# A nanobody against a YciI family protein

A histidine, able both to hydrogen-bond and to stack against other rings, sits midway along a lysine-rich helix in this YciI family protein from Fructobacillus. That helix, with nearby strands and loops, forms the site for a 122-residue nanobody. Nothing here is tested at the bench: structures and binding outcomes alike come from computation.

Target: MYLILIELKDGVKTKERINKHHSWIKKNYDNGYFLIAGPLVDKKSSGMIIADIDSIQEINSIISQDEFYPNDANYEVHKMKANFIASNL

Starting nanobody: QVQLVESGGGSVQPGGSLRLSCVVSGYISFIHFIGWFRQVPGKGLEWVSGIDLYYGLPYYADSVKGRFTISQDNAKNTVYLQMNSLKPEDTAMYYCAAEELSDDPSSEYLYWGKGTQVTVSS

Structure prediction before any mutation:
Amino acid sequence: MYLILIELKDGVKTKERINKHHSWIKKNYDNGYFLIAGPLVDKKSSGMIIADIDSIQEINSIISQDEFYPNDANYEVHKMKANFIASNL
Amino acid sequence: QVQLVESGGGSVQPGGSLRLSCVVSGYISFIHFIGWFRQVPGKGLEWVSGIDLYYGLPYYADSVKGRFTISQDNAKNTVYLQMNSLKPEDTAMYYCAAEELSDDPSSEYLYWGKGTQVTVSS
């Protein structure tokens, strides 16, 4: 399981590119790869993703399909272990 | 269902200001973008401004850039359009509309308010 932190760079965020970025999130959510995705409401142009994927190679492949990859966003990737998950949220 | 309700329309003199509100209610978890459109009777809809609700990013048509400001208040599920330096050509029915998040990147406004009238005249 991976945590992906995304920060979009200034001056690159046209509506067309944002729509493609959101469609990339939605596609990977619908396919079951992204379990949780949302903005960091206290950090400018930033979001987080919890991905149910065990392979770093697959994570990097999925990230490479984002509209802002490679140079128009910063991606921070952490392998994580979910020790506690609320059952009904 | 998702519902959109506009308010804040009215009559003002040229150079005046108005603030429109769009209150969004219902099941809104996948609403990602709110747009403002305007229509003069007998003419087509003109896109005026929009805001990405995910990152809070504002967008403007060239005809209103520098005069209008779009913003959101997440606590109230409300989008505002501050309209300054109003001109007679800004006279129109103003509508807010919402896009759902989809895996197709095309822009499609699925939910529409009933509109609020803005009149700019001497």

Numbering runs sequentially along each chain. At the start, the nanobody's CDR2 loop lies around that histidine, target H22, while CDR1 and CDR3 meet the helix between target K15 and D30. Every change is to the nanobody, and each variant is compared with the baseline, the best design so far.

## 1. L101G and D104L

With L101G and D104L in CDR3, the variant ranks far lower and is dropped. L101 rests against target H22 and K26, while D104 only grazes target S23. Glycine removes that nonpolar cover and may loosen the loop, but no reliable pose emerges, and the two effects cannot be separated.

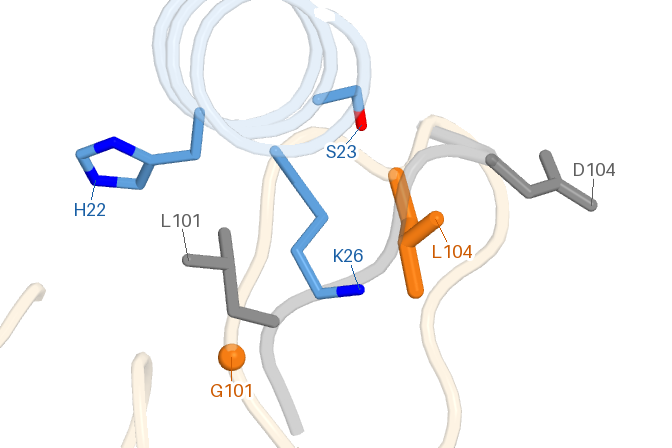
L101G and D104L overlaid on the earlier pose by target H22, S23 and K26, with old side chains gray, new ones orange and target residues blue. These views use one predicted model apiece and draw its polar contacts as dashes; the text goes by what most predictions agree on, which may be fewer bonds.

## 2. S106N

S106N ranks worse, so serine stays. Neither residue keeps steady contact with the target from this CDR3 position, which leaves the loss unexplained.

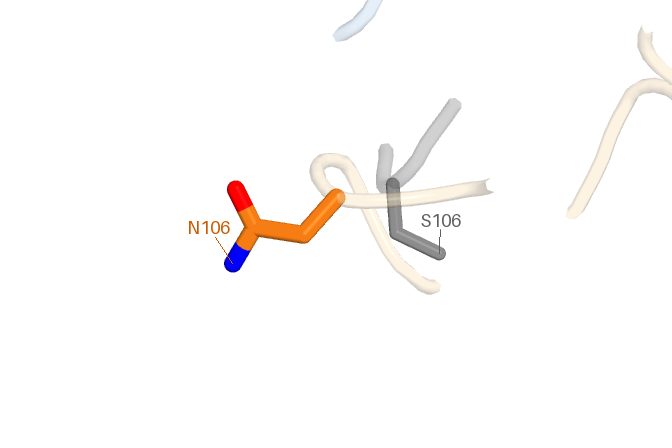
S106N, with no target residue near enough to draw.

## 3. F30S and D103E

The calculation favors F30S with D103E, and the pair becomes the baseline. Position 30, in CDR1, has no steady contact before or after. In CDR3, D103 touches target K27, and the longer glutamate also reaches target K26 and D30. An acid plausibly suits the lysines, although it remains close to the like charge of target D30. Either change could supply the gain.

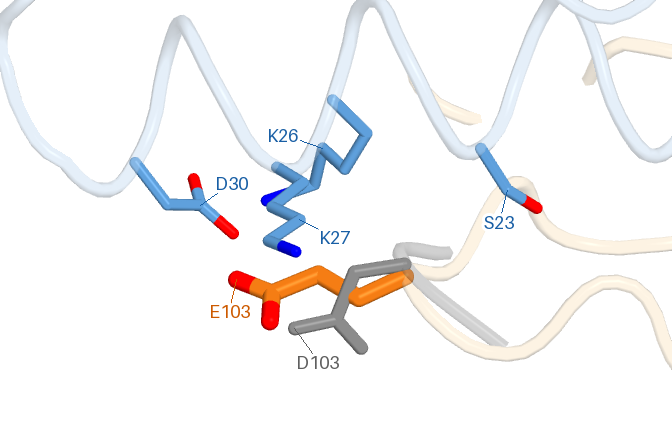
D103E beside target S23, K26, K27 and D30.

## 4. Y55Q and Y59L

Y55Q plus Y59L, both in CDR2, is predicted to be severely damaging and is discarded. Y55 nestles among target L8, I18, H21, S45 and S46, hydrogen-bonding to H21. Y59 lies along target K13 to K15 and bonds to the K13 backbone. Glutamine lacks the broad ring and leucine the hydroxyl, which may be why the pose becomes uncertain.

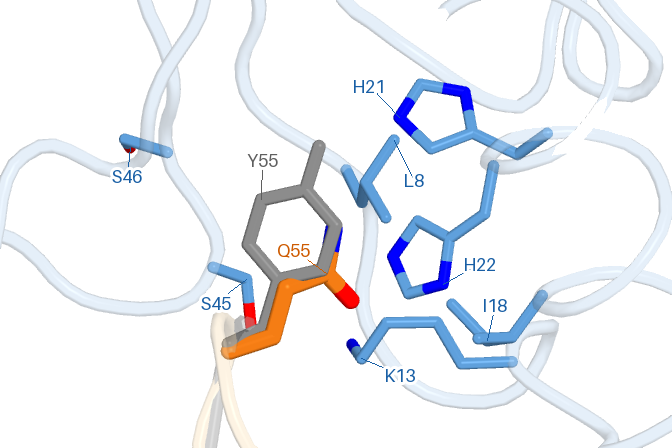
Y55Q overlaid on the earlier pose near target L8, I18, H21, S45 and S46.

## 5. S102R

S102R in CDR3 is expected to give a stronger binder and is carried forward. Arginine keeps serine's backbone hydrogen bond to target S23, while nanobody D104 loses its own bond to that residue. No new contact accounts for the improvement.

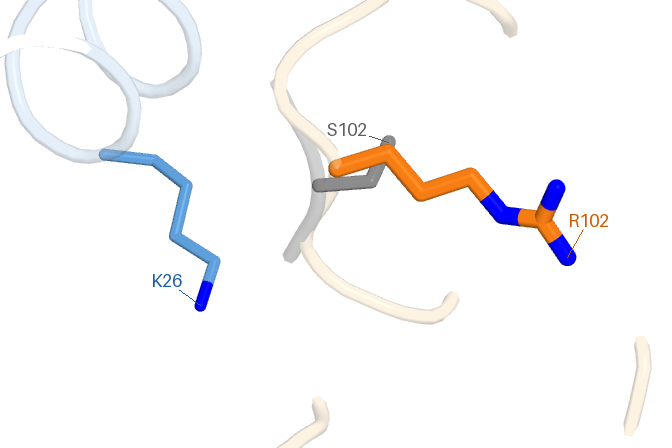
S102R near target K26.

## 6. D52T and D104V

Combining D52T with D104V ranks much worse, and neither is kept. In CDR2, D52 touches target I18 and hydrogen-bonds to H22, whereas D104 is peripheral. Shorter-reaching, uncharged threonine may partner the histidine poorly, but the model finds no convincing placement to check this against.

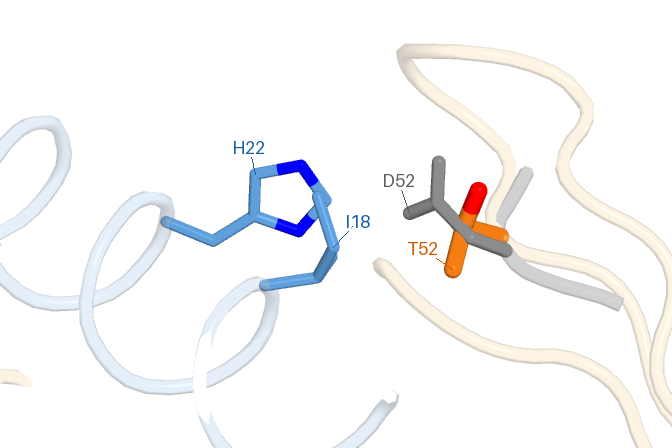
D52T beside target I18 and H22.

## 7. Y54H and L101E

Y54H with L101E is strongly disfavored and set aside. Y54, in CDR2, contacts target H22, G38 and P39 and bonds to the G38 backbone; L101 covers target H22 and K26. The variant has no dependable pose. A smaller ring and a new charge may both fit poorly around the histidine.

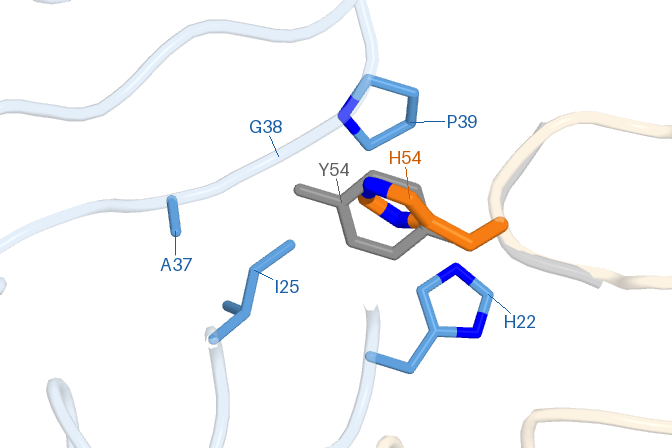
Y54H overlaid on the earlier pose near target H22, G38 and P39.

## 8. L57I and L101F

L57I and L101F together rank higher, making a new baseline. Isoleucine keeps leucine's CDR2 contacts with target K13 and I18. Phenylalanine gives up target K26 but stays on H22, where an aromatic ring may pack well. Nanobody H32 now also leans on that histidine, S107 gains a hydrogen bond to target N19, and the backbone bond to target S23 passes from R102 to E103. Credit cannot be divided between the changes.

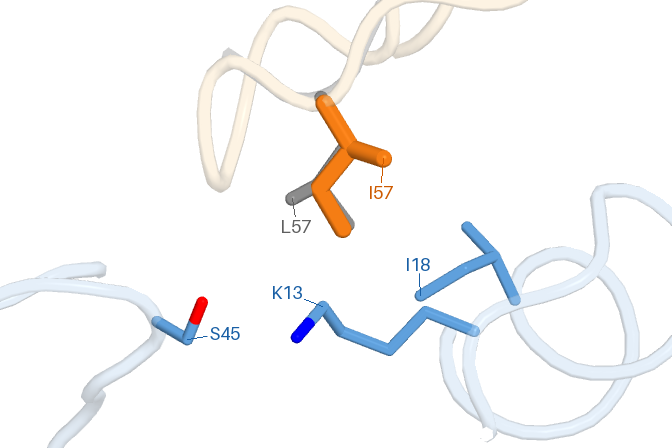
L57I beside target K13, I18 and S45.

## 9. F33Y and D52N

The pair F33Y and D52N is expected to be a much weaker binder and is not adopted. F33, in CDR1, lies against target K15, and D52 bonds to target H22. Adding a hydroxyl and removing a charge are modest alterations, yet the predicted pose turns unreliable. As with D52T, the lost acid is a suspect, though unproven.

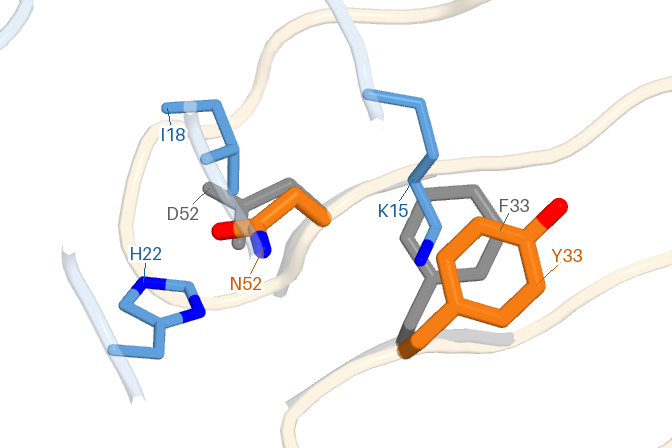
F33Y and D52N overlaid on the earlier pose by target K15, I18 and H22.

## 10. F33R and I57Y

F33R with I57Y ranks far below the baseline, which stands. Arginine would bring positive charge next to target K15, and tyrosine would add bulk where I57 meets target K13 and I18. Repulsion and crowding are both plausible, but there is no trustworthy structure to show either.

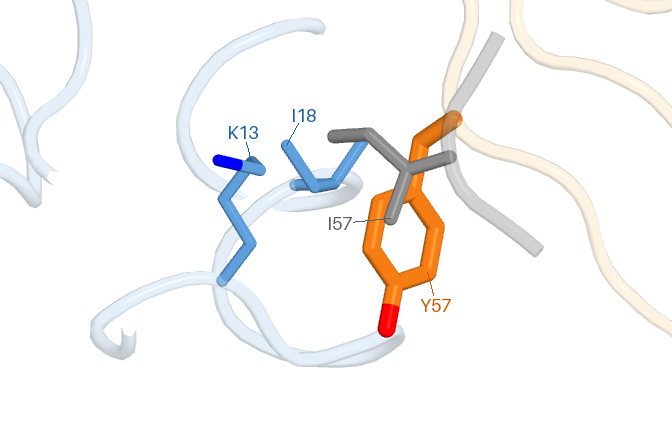
I57Y beside target K13 and I18.

## 11. Y55W and D104R

Y55W plus D104R is heavily disfavored and goes no further. Tryptophan keeps the hydrogen bond to target H21 and reaches H22 and G47, but leaves I18. R104 has no steady contact, and neighboring E103 loses target K26 and K27. The larger ring may shift the fit, or arginine may disturb CDR3 near the target's lysines.

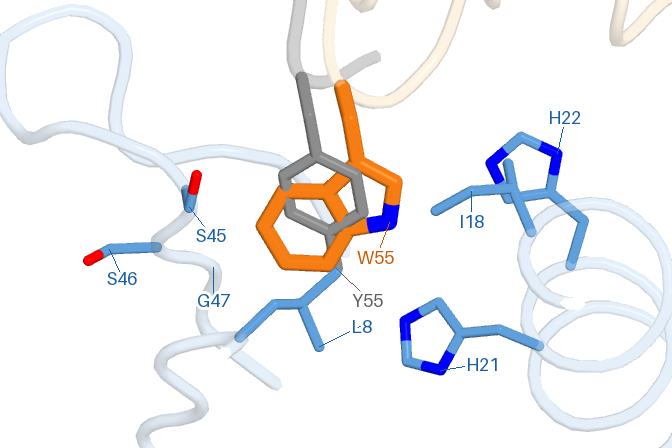
Y55W among target L8, I18, H21, H22, S45, S46 and G47.

## 12. S107R

On its own, S107R in CDR3 is predicted to be very damaging, so serine remains. S107 hydrogen-bonds to target K15 and N19, while arginine holds no steady contact. Nanobody P105 also loses its backbone bond to target N19. A long, positive side chain seems ill suited to this spot beside a lysine.

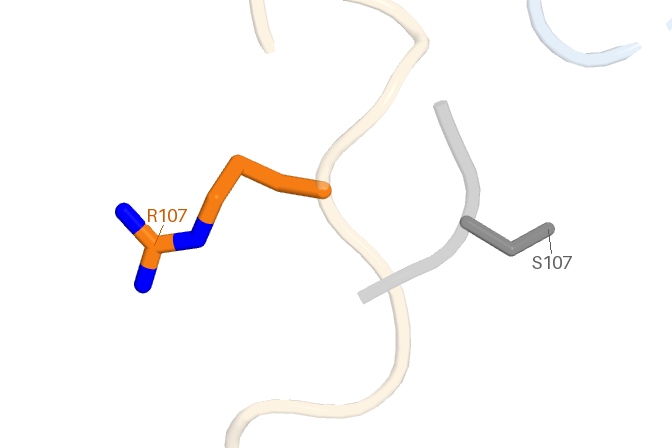
S107R, with the old binder overlaid on the new pose and no target residue near enough to draw.

## 13. P105Y

P105Y ranks far worse and is rejected. This CDR3 proline sits against target N19, K20 and S23, with a backbone bond to N19. Tyrosine lands farther along the helix, on target K26 and K27, and bonds to D30, while nanobody H32 lets go of target H22. The new contacts apparently cannot replace the seating that compact, rigid proline provides.

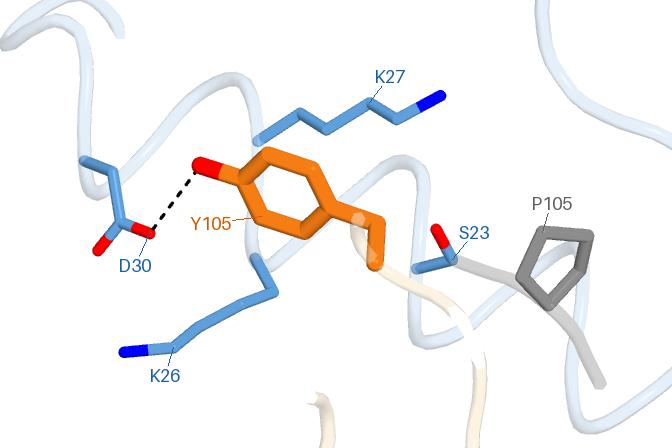
P105Y near target S23, K26, K27 and D30, with the old binder overlaid on the new pose.

## 14. Y54F and E103Y

A much weaker binder is expected from Y54F with E103Y, and the baseline holds. Phenylalanine keeps the ring contacts and adds target I25 and A37, but has no hydroxyl to bond to the G38 backbone. Y103 retains only target K27, losing K26, D30 and the backbone bond to S23. Either lost hydrogen bond could matter.

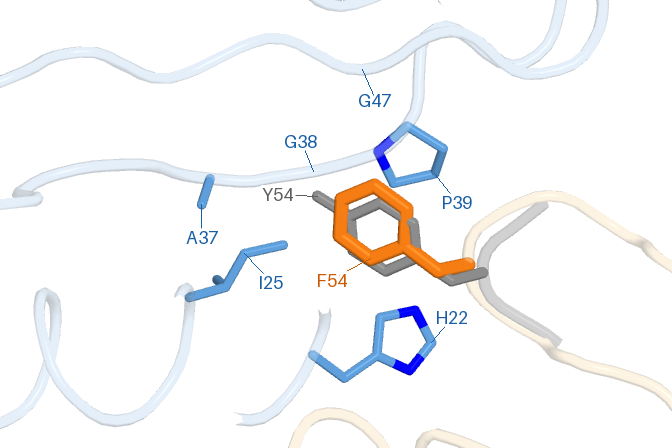
Y54F among target H22, I25, A37, G38 and P39.

## 15. Y59V and S107R

Y59V with S107R ranks much lower and is left behind. Valine cannot reproduce tyrosine's bond to the target K13 backbone, and the serine that bonds to target K15 and N19 is gone too. No clear pose results. Because S107R is already costly alone, this says little about valine.

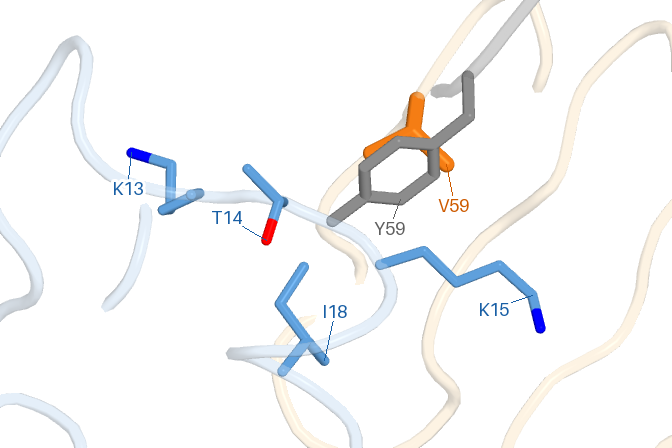
Y59V beside target K13, T14, K15 and I18.

## 16. E99Y and P105R

The calculation strongly disfavors E99Y with P105R, so both are dropped. In CDR3, Y99 trades glutamate's salt bridge with target K15 for a hydrogen bond to N19. R105 keeps none of proline's contacts, and E103 slips from target S23, K26 and D30. This fits a role for proline in seating the loop, though the lost salt bridge may contribute.

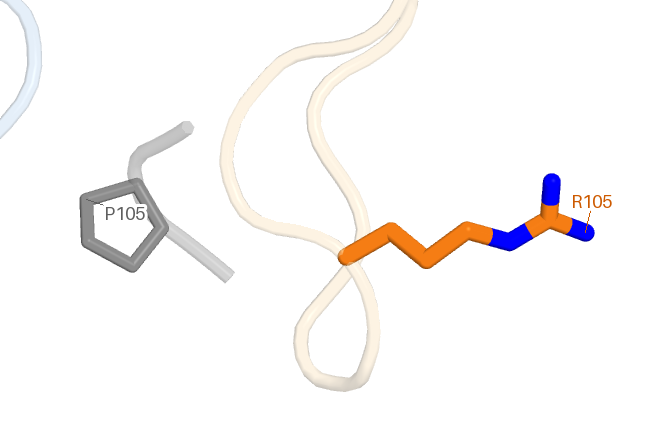
P105R, with the old binder overlaid on the new pose and no target residue near enough to draw.

## 17. Y55V and Y59G

Y55V and Y59G rank far worse together and are not retained. These small residues give up the tyrosines' bonds to target H21 and the K13 backbone, and probably most of their packing surface. As in variant 4, replacing both rings leaves the model unable to place the nanobody with any certainty.

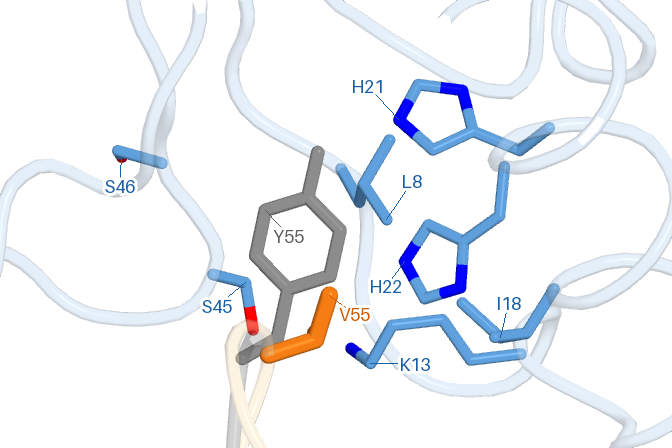
Y55V overlaid on the earlier pose near target L8, I18, H21, S45 and S46.

## 18. I57V and E103T

I57V with E103T is predicted to be tolerated, ranking about level with the baseline without replacing it. Valine keeps target K13 but loses I18. Threonine keeps target K26, K27 and the backbone bond to S23, and no longer sets an acid near D30. Position 103 therefore seems not to need a charge, although the two changes could offset each other.

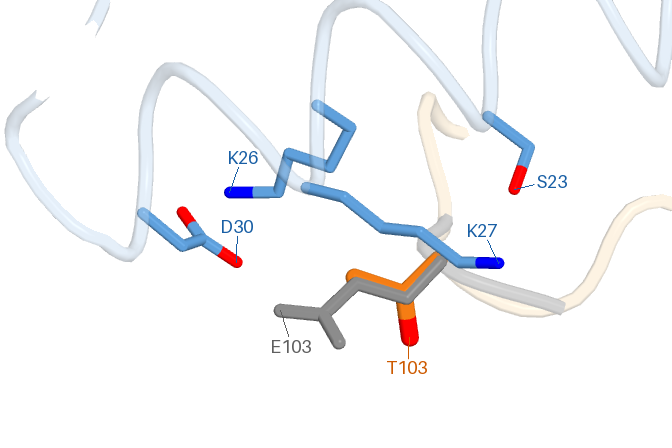
E103T beside target S23, K26, K27 and D30.

## 19. F33W and Y54L

F33W plus Y54L ranks far lower and is discarded. Tryptophan stays on target K15, adds I18 and bonds to N19, but nanobody E99 loses its salt bridge to target K15 and Y55 leaves target I18. Leucine keeps tyrosine's packing partners without the bond to the target G38 backbone. Crowding at position 33 or the missing hydroxyl could be responsible.

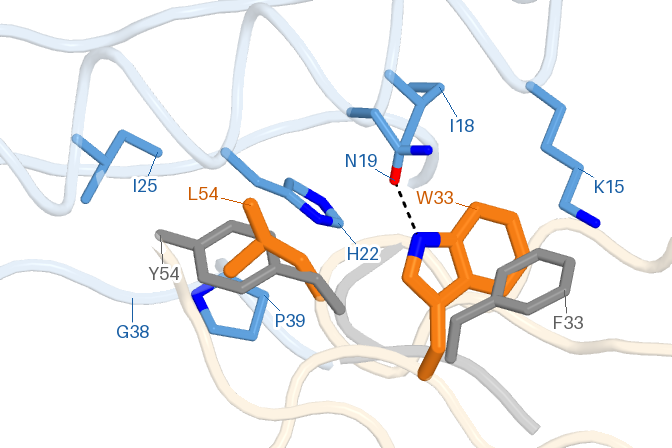
F33W and Y54L near target K15, I18, N19, H22, G38 and P39.

## The resulting design

The best design is variant 8, which carries F30S, L57I, L101F, S102R and D103E. It ranks far better than the start, and its interface is predicted with confidence.

Final nanobody: QVQLVESGGGSVQPGGSLRLSCVVSGYISSIHFIGWFRQVPGKGLEWVSGIDLYYGIPYYADSVKGRFTISQDNAKNTVYLQMNSLKPEDTAMYYCAAEEFREDPSSEYLYWGKGTQVTVSS

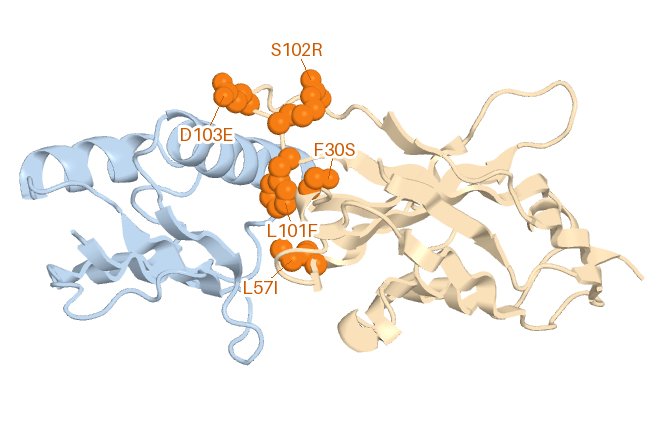
The final complex, with the target pale blue, the nanobody pale orange and side chains that differ from the start as orange spheres.

## What this target wants

The predictions favor surrounding target H22 with nanobody H32, an acid at 52, tyrosine at 54 and a hydrophobic residue such as phenylalanine at 101. The CDR2 tyrosines appear to pair packing with hydrogen bonds: Y54 to the target G38 backbone, Y55 to target H21 and Y59 to the target K13 backbone. Around target K15, the preferred set is F33, the E99 salt bridge and a small, polar S107. Most of this evidence comes from paired changes, so individual roles remain inferences.

Single changes support proline at 105, serine at 106 and 107, and arginine at 102. There appears to be some latitude at 57, among aliphatic side chains, and at 103, where glutamate or threonine can lie along target K26 and K27. The calculations argue against bulky replacements at 105 or 107, added positive charge beside target K15, and removing the CDR2 tyrosines, even when the substitute gains contacts of its own.